# Minibinder design review: bacterial nucleoid-associated protein H0X64_09110

Target sequence: MADFMKILQQAQEMQGRIEKMQQDLEAITVHGSAGGGLVTVEANGKGTVTRVKIDPSVVKGDDVEMLEDLVQVAVAEAQKKAQEEQQREMGKAAGGLPLPFNLPF

Starting binder sequence: SEELYELLEELLELLEENEDDEKLRDMIELAAILAVILIRRGSDDERAIELIKRLIEIIKEMARGDKEELREEFEEAVIELMREIFNNS

Modelled complex:
Amino acid sequence: MADFMKILQQAQEMQGRIEKMQQDLEAITVHGSAGGGLVTVEANGKGTVTRVKIDPSVVKGDDVEMLEDLVQVAVAEAQKKAQEEQQREMGKAAGGLPLPFNLPF
Amino acid sequence: SEELYELLEELLELLEENEDDEKLRDMIELAAILAVILIRRGSDDERAIELIKRLIEIIKEMARGDKEELREEFEEAVIELMREIFNNS
């Protein structure tokens, strides 16, 4: 009985930490870039792309394949950074659990 | 989901049956904590429910004989379940 009350309390505390983590991730902005800044991408901590900026010089060059490659690289970098933020925040949220092992994040 | 309540009941029975095994008790408690989190958010995430079931099966096998392989499987299942919970928050 006392163990069940402990379980309920720990679950409630963890749920609160998860909710705060999600709010914090939405407020975080990460950036990806390609071509030395010719394409830049903003995303939030959940990985949603919120802005793409393209230098006009890449558009004027009429090399659509190059532009597509630069966008892909910039988006991938931004999303990788968002994943790193998510992993960092998960580690904080999980820090209160009685884990018998170390988390990889 | 009604299934999660049934799984939580099973975990609480296992906890009672194994209260003297400190290591196994800790594993059962962790699985129960994660199940309660899913219940409180009203989850019907099939992947998460399947992972709870996997944790229960590993716990039952651990009760029959502690093995390194079973500990690793438990750890992997917990990590996957936490990722499901955090990604679907």

All structures here, and all verdicts on whether mutations help or hurt binding, are computed rather than measured.

## Design 1: lysine 67 to arginine, glutamate 73 to isoleucine, asparagine 87 to methionine

With these mutations the binder ranks about level with the starting design, which remains the baseline. Binder positions 67 and 73 have no lasting contact before or after. Met87 reaches target Gln86 and Met90, which the shorter asparagine does not engage, but the added packing brings no net gain in this combination.

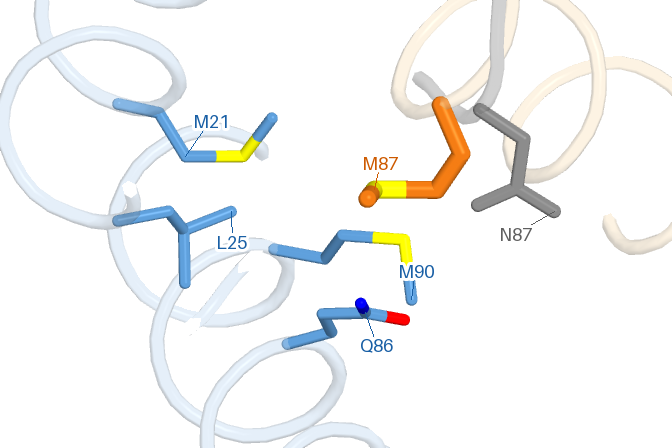
Binder asparagine 87 to methionine, with the old side chain gray, the new one orange, and target Met21, Leu25, Gln86 and Met90 blue. Only one of the repeated predictions is pictured each time, with dashes for its possible hydrogen bonds; the text goes by what most predictions agree on, which may be fewer bonds.

## Design 2: isoleucine 33 to tyrosine, valine 36 to leucine, glutamate 75 to methionine

This design ranks far worse and cannot be placed reliably on the target. In the baseline, binder Ile33 fits between a target helix (Ile7, Gln10, Ala11) and loop (Leu97, Pro98). Binder Val36 meets target Leu8 and Ala11, and binder Glu75 lies against target Phe101. Larger side chains may crowd the approach to target Ala11.

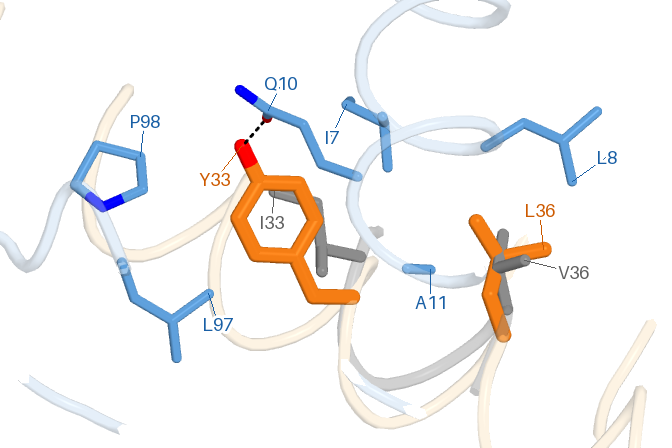
Binder isoleucine 33 to tyrosine and valine 36 to leucine, with target Ile7, Leu8, Ala11 and Leu97.

## Design 3: valine 78 to isoleucine, methionine 82 to histidine, arginine 83 to phenylalanine

Predicted affinity is much lower, and the binding mode is uncertain. All three positions lie on binder helix 4, where Val78 normally touches target Phe101, binder Met82 meets target Ala94 and Leu103, and binder Arg83 has no regular partner. A polar histidine ring may be a poor substitute for a flexible, greasy chain.

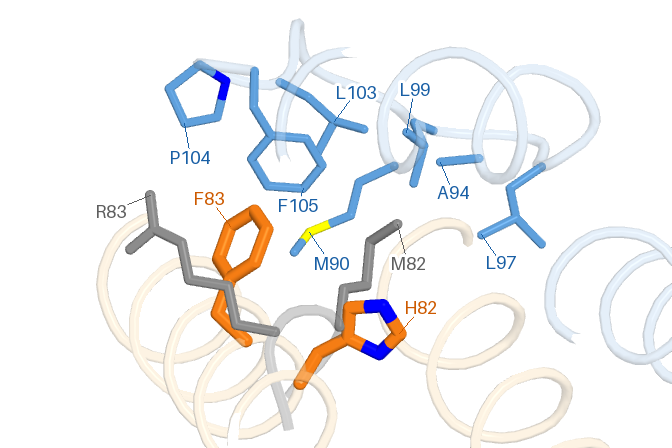
Binder methionine 82 to histidine and arginine 83 to phenylalanine, laid onto the earlier pose beside target Met90, Ala94 and Leu103.

## Design 4: leucine 8 to glutamate, isoleucine 33 to arginine, valine 78 to threonine

The result is a poorer predicted binder. Binder Arg33 hydrogen-bonds to target Gln10 but gives up target Ile7, Leu97 and Pro98, and binder Thr78 lets go of target Phe101. Binder Glu8 engages target Phe4 more fully, yet the new contacts apparently fail to repay the lost hydrophobic packing.

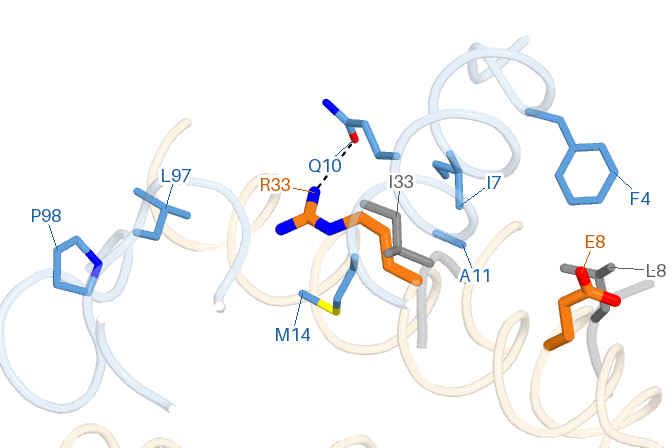
Binder isoleucine 33 to arginine and leucine 8 to glutamate, with target Phe4, Ile7, Gln10 and Leu97.

## Design 5: leucine 8 to isoleucine, methionine 82 to leucine, phenylalanine 86 to aspartate

By the score this design is far inferior, and no dependable complex emerges. In the baseline, binder Leu8 only grazes target Phe4, whereas binder Phe86 rests against target Met21 and Met90. A carboxylate between those methionines is probably costly, and a branched leucine at binder position 82 may also fit badly.

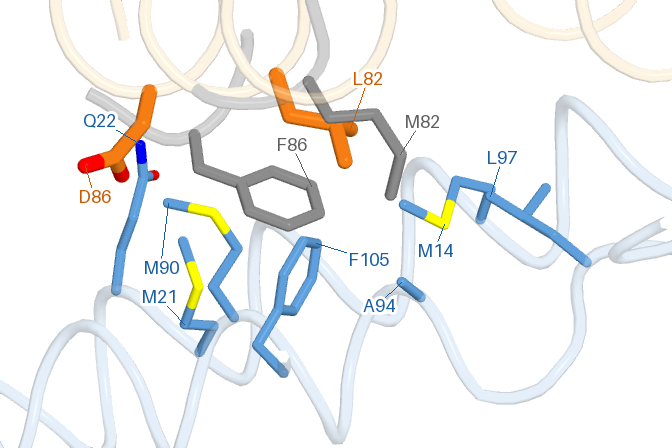
Binder phenylalanine 86 to aspartate and methionine 82 to leucine, with target Met21, Gln22, Met90 and Ala94.

## Design 6: glutamate 29 to isoleucine, arginine 83 to lysine, asparagine 87 to methionine

This combination ranks better and becomes the baseline. Removing Glu29 from binder helix 2 sacrifices a salt bridge to target Lys6 but also ends a like-charge encounter with target Asp3; the isoleucine just brushes target Ile7 and Gln10. Binder Lys83 now leans on target Met90, and binder Met87 covers target Met21, Leu25, Gln86 and Met90.

Charge relief and broader nonpolar packing are both plausible causes. Since Met87 brings no net gain in design 1, its companions probably matter.

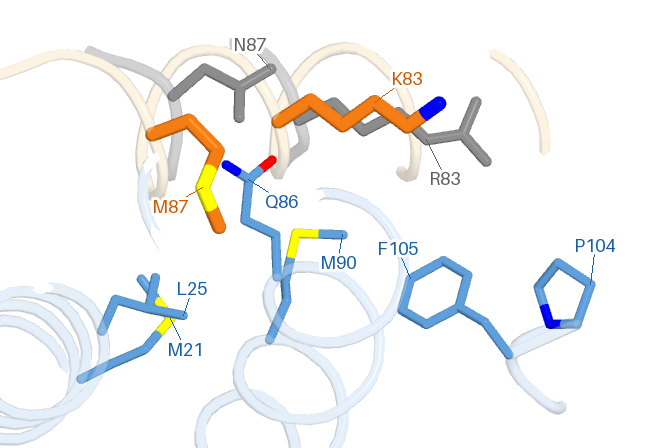
Binder asparagine 87 to methionine and arginine 83 to lysine, with target Met21, Leu25, Gln86 and Met90.

## Design 7: leucine 12 to alanine, methionine 82 to glutamate, asparagine 88 to glutamine

These mutations are expected to hurt badly, and the docking becomes unreliable. Alanine trims the binder side chain that covers target Phe4, while glutamate puts a charge where methionine meets target Met90 and Leu103. Either seems a likelier cause than losing binder Asn88, which only skims target Gln22.

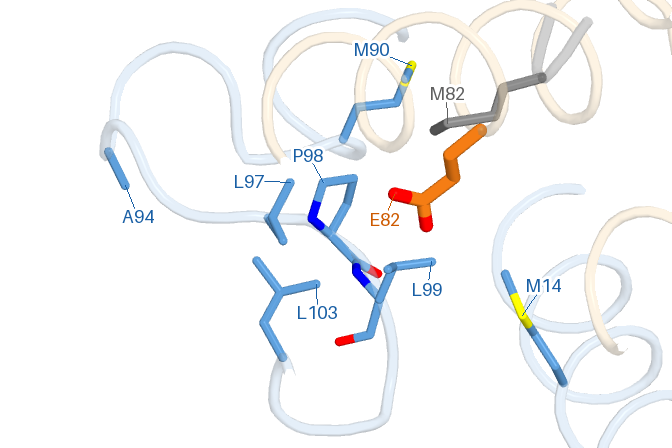
Binder methionine 82 to glutamate, with target Met90, Ala94, Leu97 and Leu103.

## Design 8: valine 36 to isoleucine, methionine 82 to alanine, phenylalanine 86 to methionine

Predicted affinity is lower, and the binder shifts on the target. Binder Ile36 keeps valine's partners, but Ala82 scarcely reaches target Met90 and loses target Leu103. Binder Met86 gains target Leu25 while leaving target Met14, Ile18, Ala93 and Ala94. Helix 4 seems to underfill its site, and new contacts from binder Met27 to target Pro104 and Phe105 do not compensate.

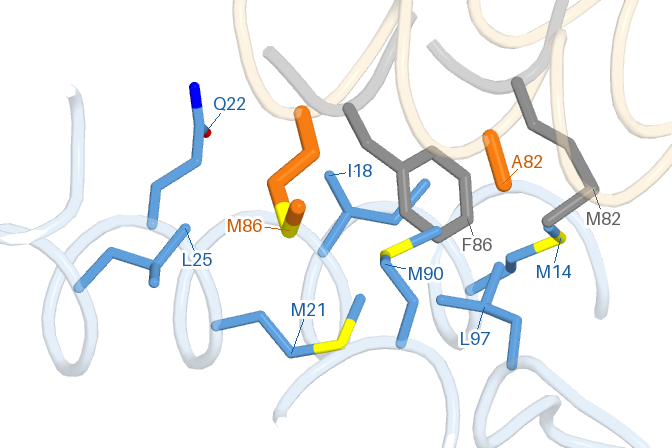
Binder phenylalanine 86 to methionine and methionine 82 to alanine, with target Met14, Ile18, Met21 and Met90.

## Design 9: leucine 12 to methionine, leucine 30 to valine, phenylalanine 74 to tyrosine

This is a better predicted binder, and all three mutations join the baseline. Binder Met12 keeps target Phe4 and adds Ile7. Binder Val30 holds target Leu99 and trades Leu97 for Pro98, while binder Ile33 picks up target Leu97. Binder Tyr74 spans target Pro100 as well as Phe101, and the hydrogen bond to target Gln15 passes from binder Arg40 to Arg41.

These conservative changes appear to refine the fit to the target's first helix and terminal loop, though none can be credited alone.

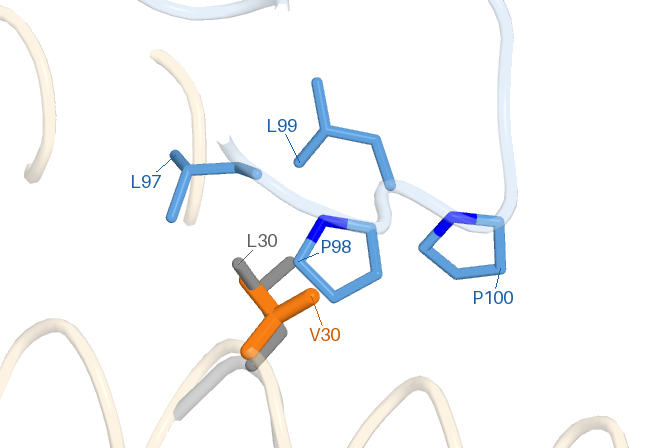
Binder leucine 30 to valine, with target Leu97, Pro98, Leu99 and Pro100.

## Design 10: glutamate 2 to arginine, valine 36 to isoleucine, phenylalanine 86 to methionine

The design ranks worse than the new baseline. Binder position 2 stays out of the interface, and Met86 retains the ring's partners except target Met14. Binder Ile36 adds target Ile7, but binder Leu15, Ala32 and Leu34 lose contacts, suggesting that extra bulk at position 36 disturbs the surrounding fit.

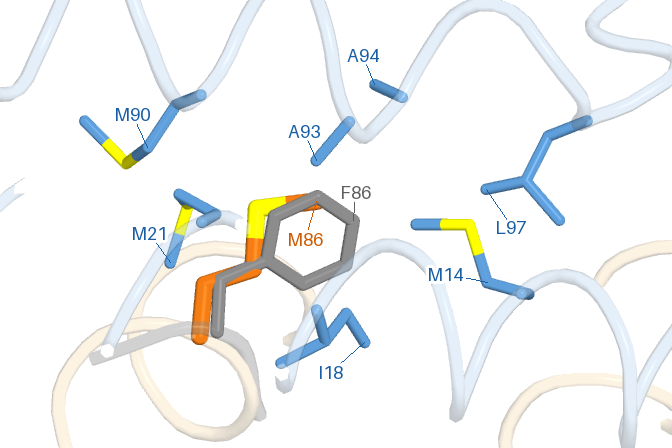
Binder phenylalanine 86 to methionine, with target Met14, Ile18, Met21 and Met90.

## Design 11: aspartate 26 to glutamate, glutamate 75 to lysine, phenylalanine 86 to lysine

Predicted affinity falls sharply. Binder Glu26 settles against target Pro100 and binder Lys75 adds target Leu103. Binder Lys86, however, hydrogen-bonds to target Gln86 and abandons target Met14, Ile18, Ala93 and Ala94. Its charged tip probably favors a polar partner over the hydrophobic patch that phenylalanine covers.

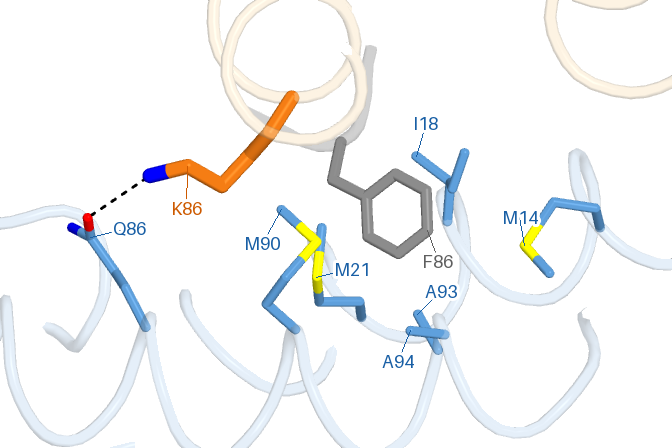
Binder phenylalanine 86 to lysine, with target Met14, Ile18, Gln86 and Met90.

## Design 12: isoleucine 85 to valine, phenylalanine 86 to methionine, serine 89 to proline

The ranking is essentially unchanged, so the baseline stays. Binder Val85 remains at the edge of target Ile18, and binder Pro89 rests on target Gln22. Binder Met86 again covers most of phenylalanine's patch and keeps the backbone hydrogen bond to target Gln22. Methionine can thus be tolerated here, which casts suspicion on the binder Ile36 shared by designs 8 and 10, unless the proline is masking a cost.

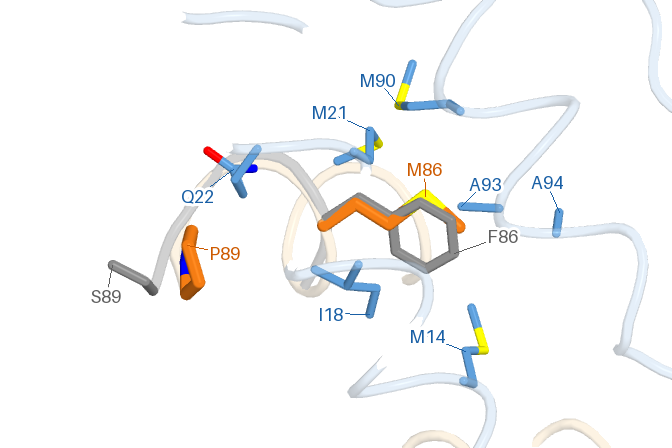
Binder phenylalanine 86 to methionine and serine 89 to proline, with target Ile18, Met21, Gln22 and Met90.

## Design 13: arginine 40 to lysine, glutamate 75 to glycine, phenylalanine 86 to proline

This is a far poorer predicted binder, with an altered pose. Binder Lys40 hydrogen-bonds to target Gln12, but binder Gly75 loses target Phe101. Binder Pro86 forfeits both the hydrophobic packing and the backbone bond to target Gln22. Glycine and proline may also destabilize helix 4 itself.

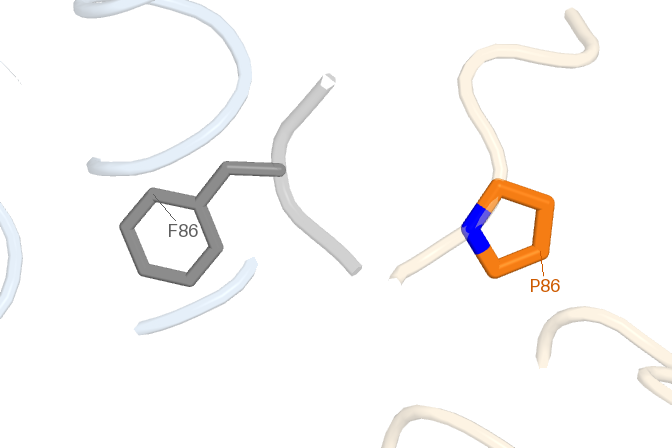
Binder phenylalanine 86 to proline, with the old binder laid onto the new pose and no target residue near enough to draw.

## Design 14: methionine 12 to tyrosine, arginine 25 to leucine, methionine 82 to phenylalanine

Together these rank far worse. Binder Tyr12 loses target Ile7, and binder position 25 remains unengaged. Binder Phe82 leaves target Leu103 for Met14, Ile18, Ala93 and Ala94, the patch normally held by binder Phe86, which moves off target Met14 toward Leu25 and Glu89. The rings seem to compete for one site, so a longer set of contacts need not mean a better fit.

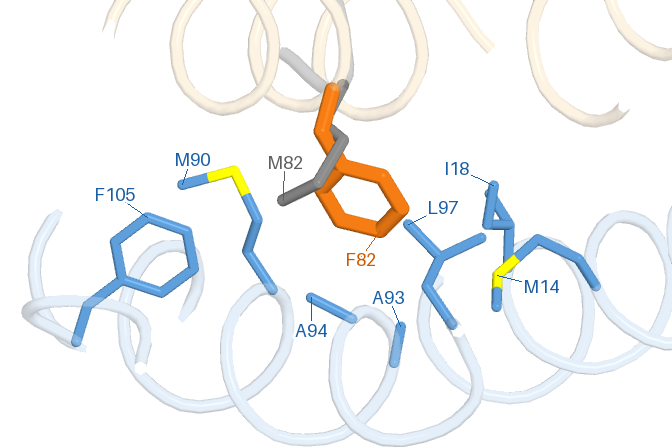
Binder methionine 82 to phenylalanine, with target Met14, Ile18, Ala93 and Ala94.

## Design 15: isoleucine 33 to valine, arginine 40 to histidine, phenylalanine 86 to leucine

Modelled affinity is much lower. Binder Val33 keeps the target helix but misses target Leu97 and Pro98, and binder His40 drops target Gln12. Binder Leu86 holds target Met21, Gln22 and Leu25 but withdraws from the rest of the ring's patch. Each replacement is smaller, so lost reach is a plausible common cause.

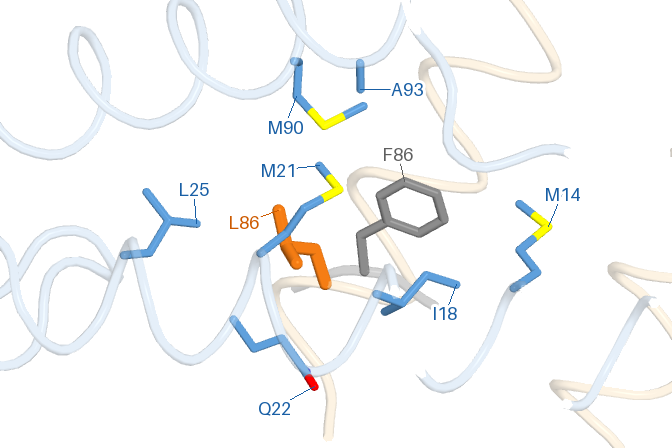
Binder phenylalanine 86 to leucine, with target Met21, Gln22, Leu25 and Met90.

## Design 16: leucine 70 to glycine, lysine 83 to arginine, methionine 87 to phenylalanine

By the score this design is comparable to the baseline, and it is not carried forward. Binder position 70 lies outside the interface. Binder Arg83 still meets target Met90, and binder Phe87 keeps all of methionine's partners, suggesting that these sites accept chemically similar side chains.

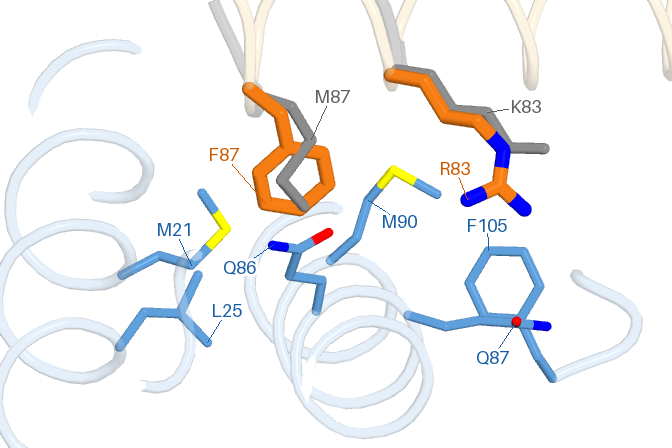
Binder methionine 87 to phenylalanine and lysine 83 to arginine, with target Met21, Leu25, Gln86 and Met90.

## Design 17: isoleucine 33 to leucine, glutamate 75 to glycine, lysine 83 to aspartate

This set is expected to hurt greatly. Binder Leu33 retains target Gln10 and Ala11 but loses Ile7, Leu97 and Pro98; as leucine matches isoleucine in size, branching seems to matter. Binder Gly75 releases target Phe101, and the short binder Asp83 hardly reaches target Met90, so the damage may be shared.

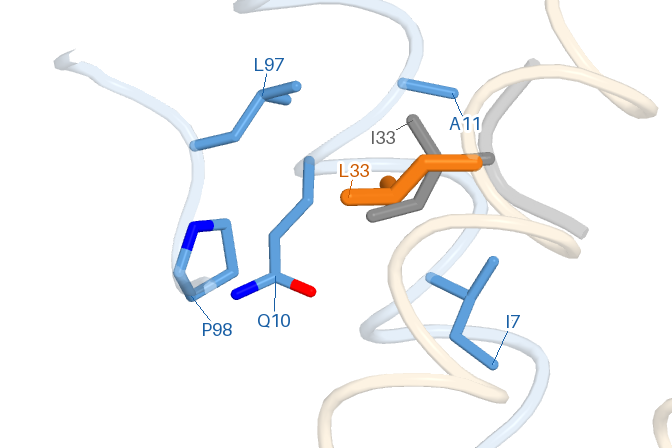
Binder isoleucine 33 to leucine, with target Ile7, Gln10, Ala11, Leu97 and Pro98.

## Design 18: leucine 8 to phenylalanine, isoleucine 33 to leucine, methionine 82 to lysine

The design is far inferior by the score, with no trustworthy structure to inspect. Lysine would bring a charge among target Met90, Leu97 and Leu103, and binder Leu33 may repeat the losses of design 17. The effect of a ring near target Phe4 is unknown.

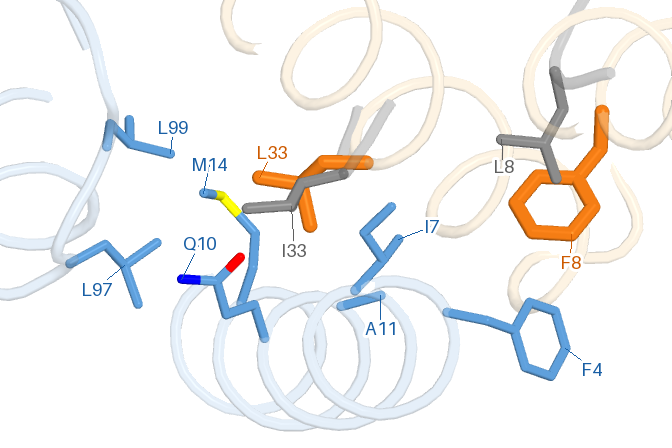
Binder isoleucine 33 to leucine and leucine 8 to phenylalanine, with target Phe4, Ile7, Ala11 and Leu97.

## Design 19: leucine 8 to alanine, isoleucine 29 to valine, phenylalanine 86 to tryptophan

Predicted affinity is lower. Binder Trp86 keeps phenylalanine's partners, adds target Leu97 and hydrogen-bonds to the backbone of target Met90, so its own contacts do not explain the decline. The cost may lie elsewhere: binder Ala8 leaves target Phe4, binder Val29 loosens from target Ile7, and binder Val36 and Met82 lose target Leu8 and Met90, respectively.

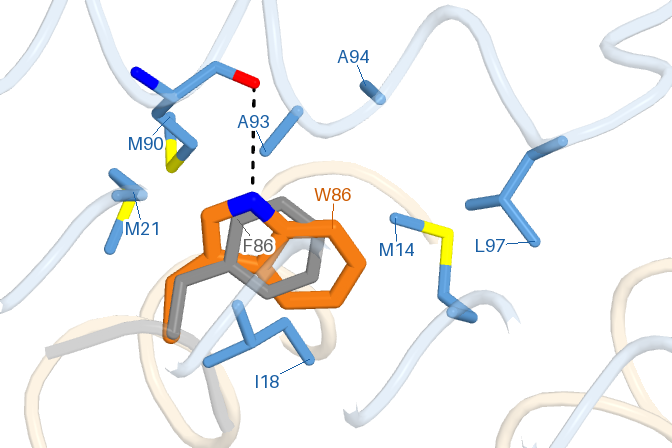
Binder phenylalanine 86 to tryptophan, with target Met14, Met21, Met90 and Leu97.

## The best design and what this target wants

Design 9, which also carries the mutations of design 6, is the best overall. It ranks far better than the start, and its interface is predicted with confidence.

Final binder sequence: SEELYELLEELMELLEENEDDEKLRDMIIVAAILAVILIRRGSDDERAIELIKRLIEIIKEMARGDKEELREEYEEAVIELMKEIFMNS

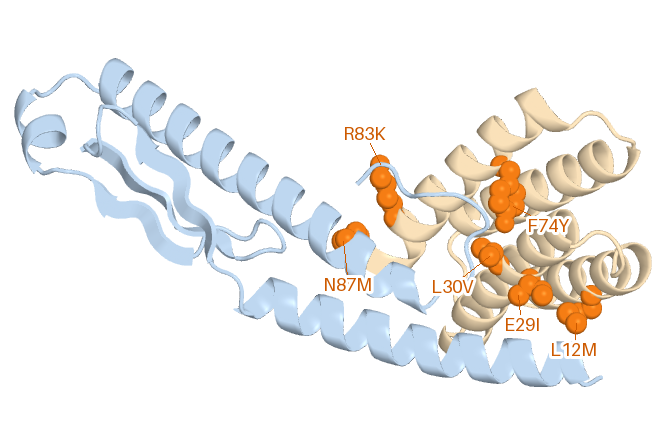
The whole final complex, with the target pale blue, the binder pale orange and side chains that differ from the start as orange spheres.

The predictions favor a broad hydrophobic face with closely matched shapes, though every preference is inferred from mutations made in groups. On binder helix 2 they favor Ile33, which bridges target Ile7 and Ala11 to the loop at Leu97 and Pro98, flanked by nonpolar Ile29 and compact Val30 and Val36. Binder Met12 covers target Phe4 and Ile7, while binder Arg40 and Arg41 meet a polar edge at target Gln12 and Gln15.

On binder helix 4 they favor flexible, unbranched Met82 and a large hydrophobic residue at position 86, where phenylalanine spans target Met14, Ile18, Met21, Met90, Ala93 and Ala94; methionine keeps pace in one setting. Binder position 83 accepts lysine or arginine, and position 87 methionine or phenylalanine. Binder Tyr74, Glu75, Val78 and Ile79 surround target Phe101.

The predictions disfavor charge at binder positions 33, 82 and 86, added bulk at 36, and glycine or proline at the contact positions tested on helix 4. Every design that replaces binder Ile33 or Met82 ranks worse, even with a similar hydrophobic residue, so these are the first side chains to preserve.